Biochemist: The target is a LuxR C-terminal-related transcriptional regulator from Citrobacter: MSGNESVTVMDSQRYPKVTLNVSISPWVADVLNKKEYMVLEFLLIGFNVKTISDIQRGNIKTISSRKMSIYRKLSIISDTTLYRDLLEQNAIVLSKLDI

The starting nanobody, numbered sequentially, is: QVQLQESGGGLVQAGGSLRLSCAASGSNFRIYFMGWYRQAPGKEREQVAGISRSGATEYADSVKGRFTISRDNDTVYLQMNSLKPEDTAVYYCAAVARDRSGDGPVILYWGQGTQVTVSS

A model of the two together, with the target as the first chain:
Amino acid sequence: MSGNESVTVMDSQRYPKVTLNVSISPWVADVLNKKEYMVLEFLLIGFNVKTISDIQRGNIKTISSRKMSIYRKLSIISDTTLYRDLLEQNAIVLSKLDI
Amino acid sequence: QVQLQESGGGLVQAGGSLRLSCAASGSNFRIYFMGWYRQAPGKEREQVAGISRSGATEYADSVKGRFTISRDNDTVYLQMNSLKPEDTAVYYCAAVARDRSGDGPVILYWGQGTQVTVSS
């Protein structure tokens, strides 16, 4: 059996080159349910709803609804303000990337 | 490139247990997520469980309370308890990863699959 016979190349246009780790503050787990929390982790990597639905093998409408719920619960205004809004609330913390 | 190697599949009686493992090799990648997926004959591949780099987990409703995903570095495990014939499928490991060295794409890598057969 060969090793990597199957891969899916994902759109990485929104994935920034980062030298920092992003950590979600512990209180966020009290606000989001487990499914929303996982979606937030994917959003922070830069994935869009379509990509997240491919990973989770889920309905796009369900993923979109979770994203909107996250944005509402964490007062995120838009995709472009995601990091700013989370930082201002201390919902995420940046640290140096371990090499 | 990342290579994923599954192990632990096999034949088991209903009510029994199996533990799947999947090791990712290719240490120049950052892995954001690893998961277990399964595909029964004639059905679409479905997610069984997933675990993020931070340790957050998710499960398909059909396996909650019976299956547990865990991770040790770049190795992911699926503990499967109280197995049912309906759990019979090829189980695939997958990893979402990016090359540490650049702005290359994020890629979803798949393992070759391991057969799990649950007999009554």

Structural biologist: Every structure here, and every gain or loss in binding, is a computed estimate rather than a measurement.

Biochemist: How do the nanobody edits G50->W/I107->W affect the favourability of binding?

Structural biologist: It is predicted to fall sharply. G50 in CDR2 only grazes target M38, and I107 in CDR3 brushes target V7, T8 and M10. With tryptophans there, no reliable pose emerges. Either large ring might crowd the interface.

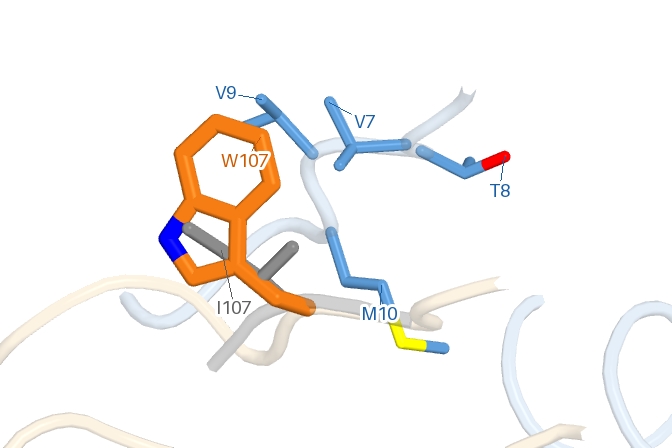
I107->W overlaid on the earlier pose near target V7 to M10, with the old side chain gray, the new orange and the target blue. Only one of the repeated predictions is pictured each time, with dashes for its possible hydrogen bonds; some don't hold up in repeat predictions, and the text doesn't count them.

Biochemist: What does E58->D/Y109->L do to binding?

Structural biologist: It strengthens predicted binding, giving a new best design. In CDR2, E58 lies against target M38 and hydrogen-bonds to Q56; the shorter aspartate instead forms a salt bridge with target K35. In CDR3, position 109 moves from target V7 to N4 and S6, and V106 gains a backbone hydrogen bond to target V9. The charge pairing plausibly helps, but neither edit is isolated.

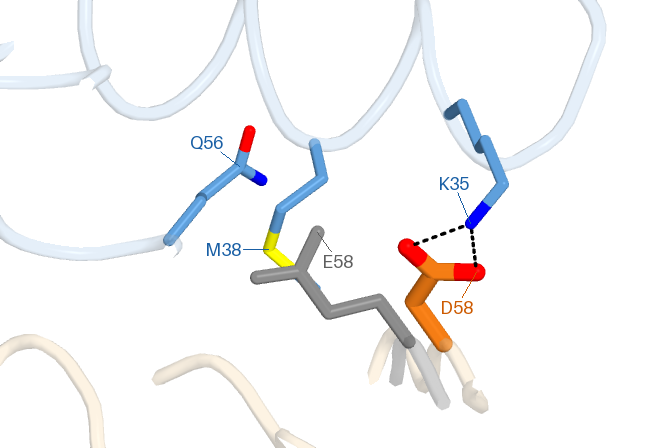
E58->D beside target K35, M38 and Q56.

Biochemist: What is your verdict on S54->K/V106->S?

Structural biologist: Strongly unfavourable in the model, which finds no convincing pose. S54 in CDR2 hydrogen-bonds to target E41, while V106 rests against target V9, M10 and F47. Lysine may be too long despite its complementary charge, and serine gives up hydrophobic surface.

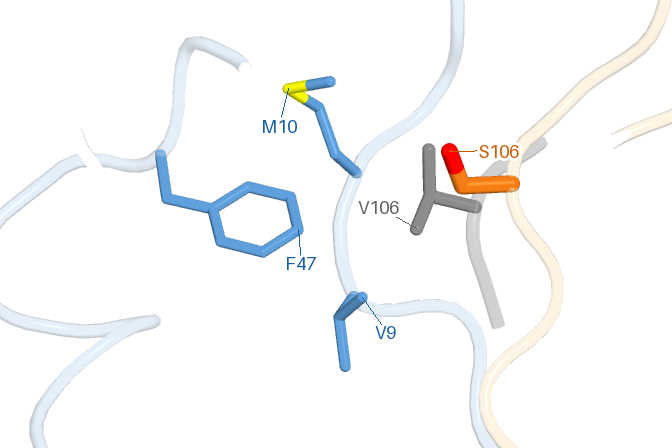
V106->S overlaid on the earlier pose near target V9, M10 and F47.

Biochemist: How does R98->V/I107->F compare with the best design so far?

Structural biologist: It probably underperforms by a wide margin, with no dependable pose predicted. In CDR3, R98 skims target S12, Q13 and Y15, and I107 leans on target S6. Such modest contacts don't explain the loss.

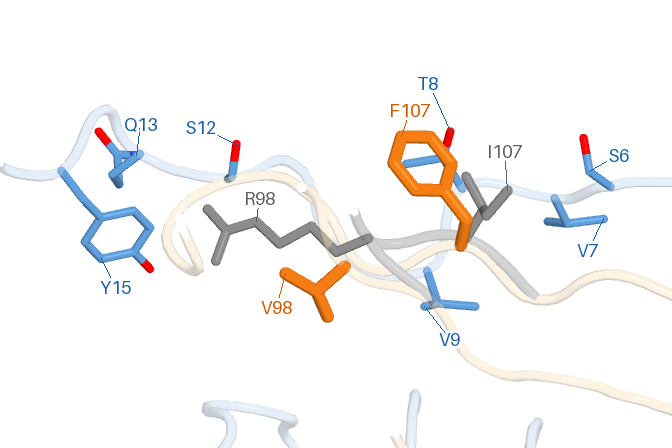
R98->V/I107->F overlaid on the earlier pose near target S6 to V9, S12, Q13 and Y15.

Biochemist: Should F33->M/L108->W be avoided?

Structural biologist: Yes, predicted binding drops steeply and the pose becomes uncertain. F33 in CDR1 sits on a hydrophobic patch of target M38, F42 and I55, which flexible methionine may fill less well. L108 in CDR3 pairs its backbone with target V7, an arrangement tryptophan could disturb.

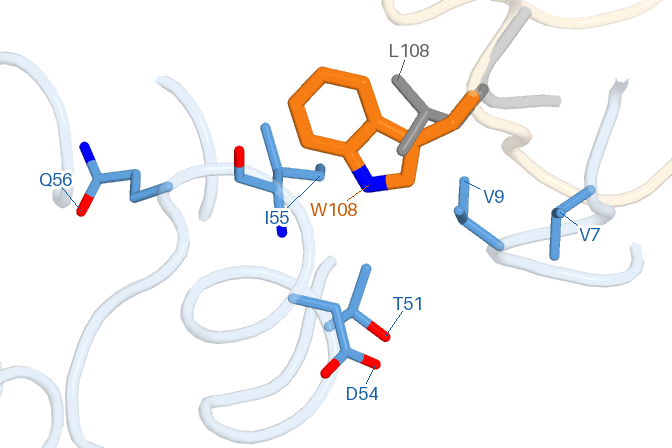
L108->W overlaid on the earlier pose near target V7, V9, T51 and D54 to Q56.

Biochemist: How is binding affected by D58->E/R98->L?

Structural biologist: It goes far down in the prediction, leaving no trustworthy pose. D58 pairs with target K35, and the longer glutamate may fit that spot less well. But the starting design docks with glutamate, so leucine replacing the loosely engaged R98 may matter too.

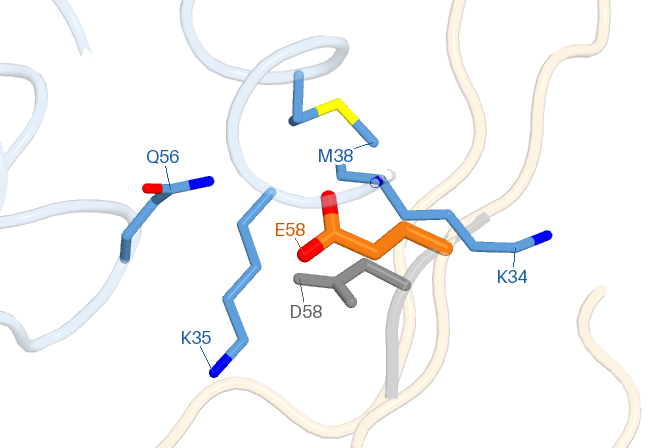
D58->E among target K34, K35, M38 and Q56.

Biochemist: What does R30->N/F33->I do?

Structural biologist: It greatly weakens modelled binding, and no clear pose results. R30 in CDR1 hardly reaches target T19, L97 and D98, whereas F33 covers the hydrophobic patch. Both mutants lacking this ring fare badly, suggesting it matters, although each carries another edit.

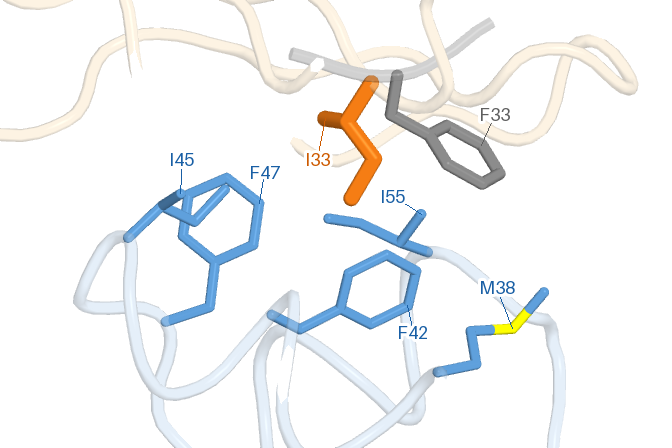
F33->I beside target M38, F42, I45, F47 and I55.

Biochemist: How would you judge A56->T/L108->K?

Structural biologist: Very unfavourable, by prediction. A56 in CDR2 touches target Y37; threonine keeps that, reaches target M38 and hydrogen-bonds to E41. Position 108 trades its backbone bond with target V7 for a salt bridge to D54. The pose shifts, and binder L4 and V106 lose backbone bonds to target N4 and V9. Those losses may outweigh the gains.

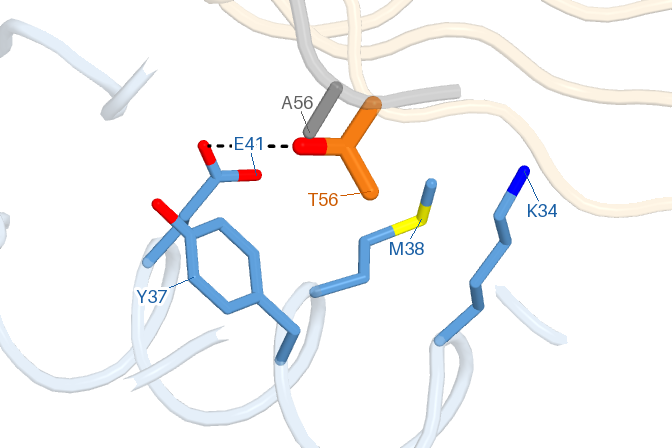
A56->T among target K34, Y37, M38 and E41.

Biochemist: How does R98->E/I107->L measure up against the best design so far?

Structural biologist: It probably underperforms, the model says. Position 98 goes from slight contact to a salt bridge with target K17, and position 107 moves from target S6 to R14. Again the pose shifts, and binder L4 and V106 lose their backbone bonds. The new bridge seemingly fails to compensate.

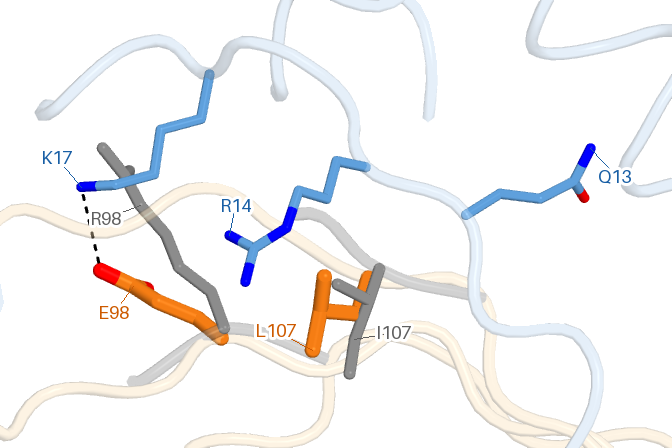
R98->E/I107->L near target Q13, R14 and K17, with the old binder overlaid on the new pose.

Biochemist: Is G50->R/L108->H one to avoid?

Structural biologist: Yes, expected binding falls a long way, with no credible pose. Replacing G50 with arginine brings bulk and charge beside hydrophobic target M38, while histidine might unsettle L108's backbone pairing with target V7. Either could be responsible.

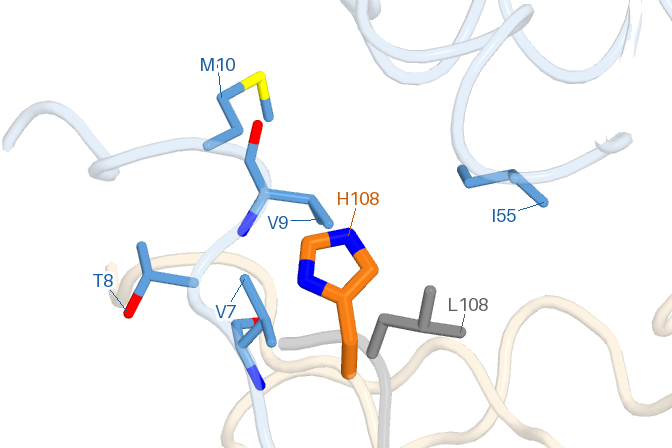
L108->H overlaid on the earlier pose near target V7 to M10 and I55.

Biochemist: What happens to the favourability of binding with G50->L/R98->E?

Structural biologist: It goes up in the prediction, and this becomes the best design so far. Leucine nestles against target M38, which glycine only grazed, while E98 has no lasting target contact. The pose shifts: binder F33 leaves target I55 for E41 and I45, and binder R30 meets target L97. I infer that a moderate hydrophobic side chain suits position 50 better than tryptophan or arginine, though E98 could contribute indirectly.

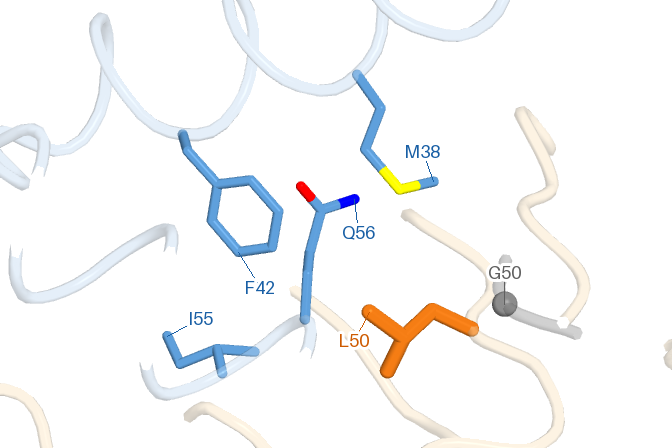
G50->L among target M38, F42, I55 and Q56.

Biochemist: What does D58->N/P105->R do to binding?

Structural biologist: It weakens predicted binding severely, and the pose is unresolved. D58 now bridges to target K35, touches M38 and hydrogen-bonds to Q56. Asparagine keeps the shape but lacks the charge. P105 only brushes target V9 and R14, yet losing proline could loosen CDR3.

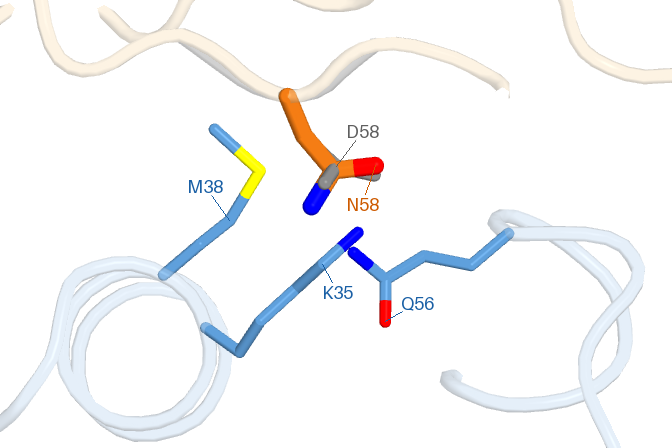
D58->N overlaid on the earlier pose near target K35, M38 and Q56.

Biochemist: And your verdict on S52->V/R100->K?

Structural biologist: Highly unfavourable as computed, with no settled pose. S52 in CDR2 hydrogen-bonds to target E41, which valine's side chain cannot do. R100 in CDR3 scarcely meets target T19, and lysine keeps its charge, so the lost hydroxyl is the likelier cause.

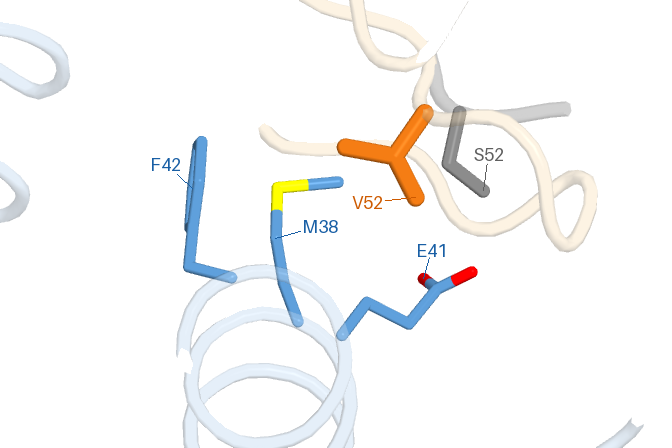
S52->V overlaid on the earlier pose near target M38, E41 and F42.

Biochemist: How does L50->G/I107->E compare with the best design so far?

Structural biologist: It is predicted to underperform badly, lacking a reliable pose. Glycine removes leucine's contact with target M38, and glutamate puts a charge where I107 lies against target V7 and T8. Earlier designs dock with glycine, which casts some suspicion on the glutamate.

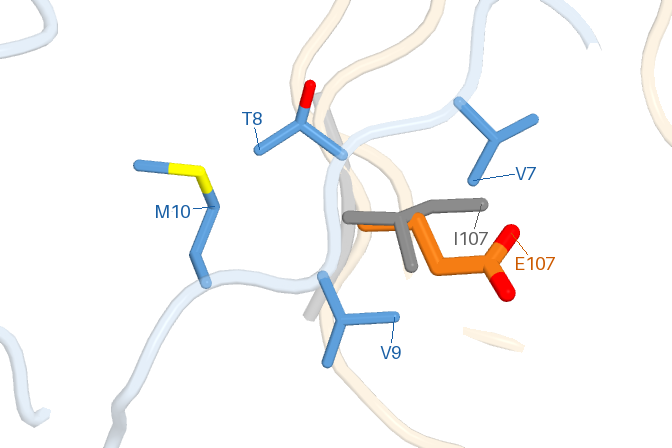
I107->E overlaid on the earlier pose near target V7 to M10.

Biochemist: Should D58->W/R100->Q be avoided?

Structural biologist: Yes, modelled binding plunges, and no convincing pose remains. Tryptophan cannot reproduce D58's salt bridge with target K35 and may crowd target M38 and Q56. R100 has little contact with target T19 to lose, so position 58 seems the likelier source.

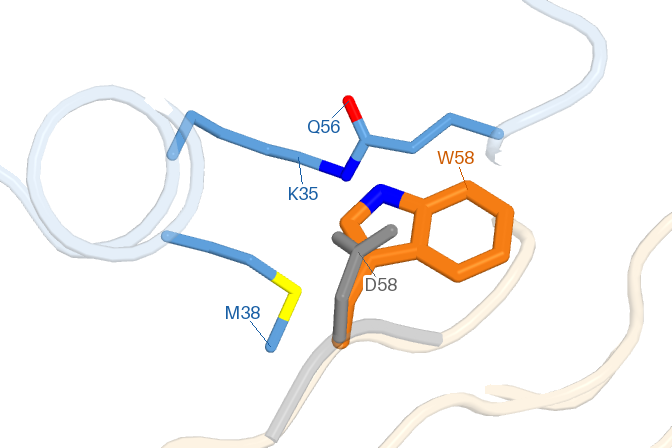
D58->W overlaid on the earlier pose near target K35, M38 and Q56.

Biochemist: How is binding affected by A56->T/D103->G?

Structural biologist: It is predicted to go up, and both edits are kept. Threonine again retains alanine's contact with target Y37, adds M38 and hydrogen-bonds to E41. D103 in CDR3 only skims target K17, and glycine makes no steady contact. Threonine's methyl and hydroxyl seem suited to this partly hydrophobic, partly acidic spot. That suggests L108->K drove the earlier loss, though glycine may also help here.

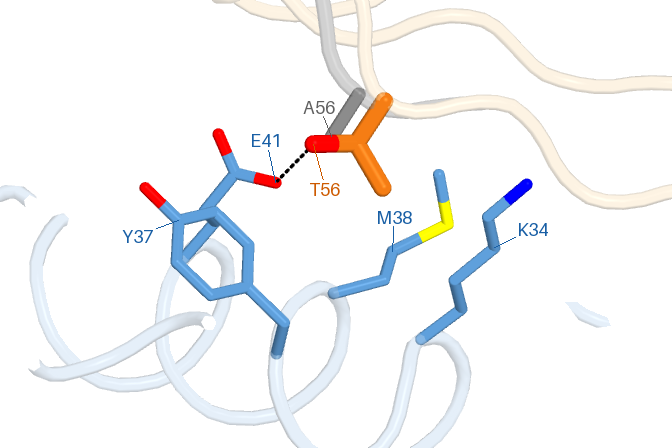
A56->T beside target K34, Y37, M38 and E41.

Biochemist: Which design is best overall?

Structural biologist: That last mutant, which carries G50->L/A56->T/E58->D/R98->E/D103->G/Y109->L. It has a confidently modelled interface and is predicted to bind far better than the start: QVQLQESGGGLVQAGGSLRLSCAASGSNFRIYFMGWYRQAPGKEREQVALISRSGTTDYADSVKGRFTISRDNDTVYLQMNSLKPEDTAVYYCAAVAEDRSGGGPVILLWGQGTQVTVSS

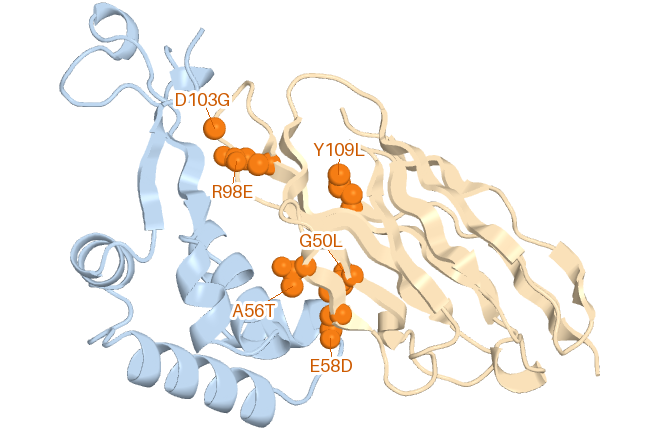
The final complex, with the target pale blue, the binder pale orange and changed side chains as orange spheres.

Biochemist: What does this target want from a binder?

Structural biologist: The predictions favour hydrophobic cover for the helical face around target M38, F42 and I45, supplied by binder Y32, aromatic F33 and medium-sized L50. Small hydroxyl side chains at binder 52, 54 and 56 hydrogen-bond to target E41, and a short acid at 58 pairs with target K35. Binder V96 and V106 cover target F47, while framework Y37, R45 and Q47 hold target I55 to R57.

They disfavour very bulky or charged residues at binder 50, losing the ring at 33, and replacing S52, S54 or D58. Every mutant altering binder 106, 107 or 108 also fares worse, even when it gains a salt bridge. Since all edits come in pairs, these preferences for individual positions remain inferences.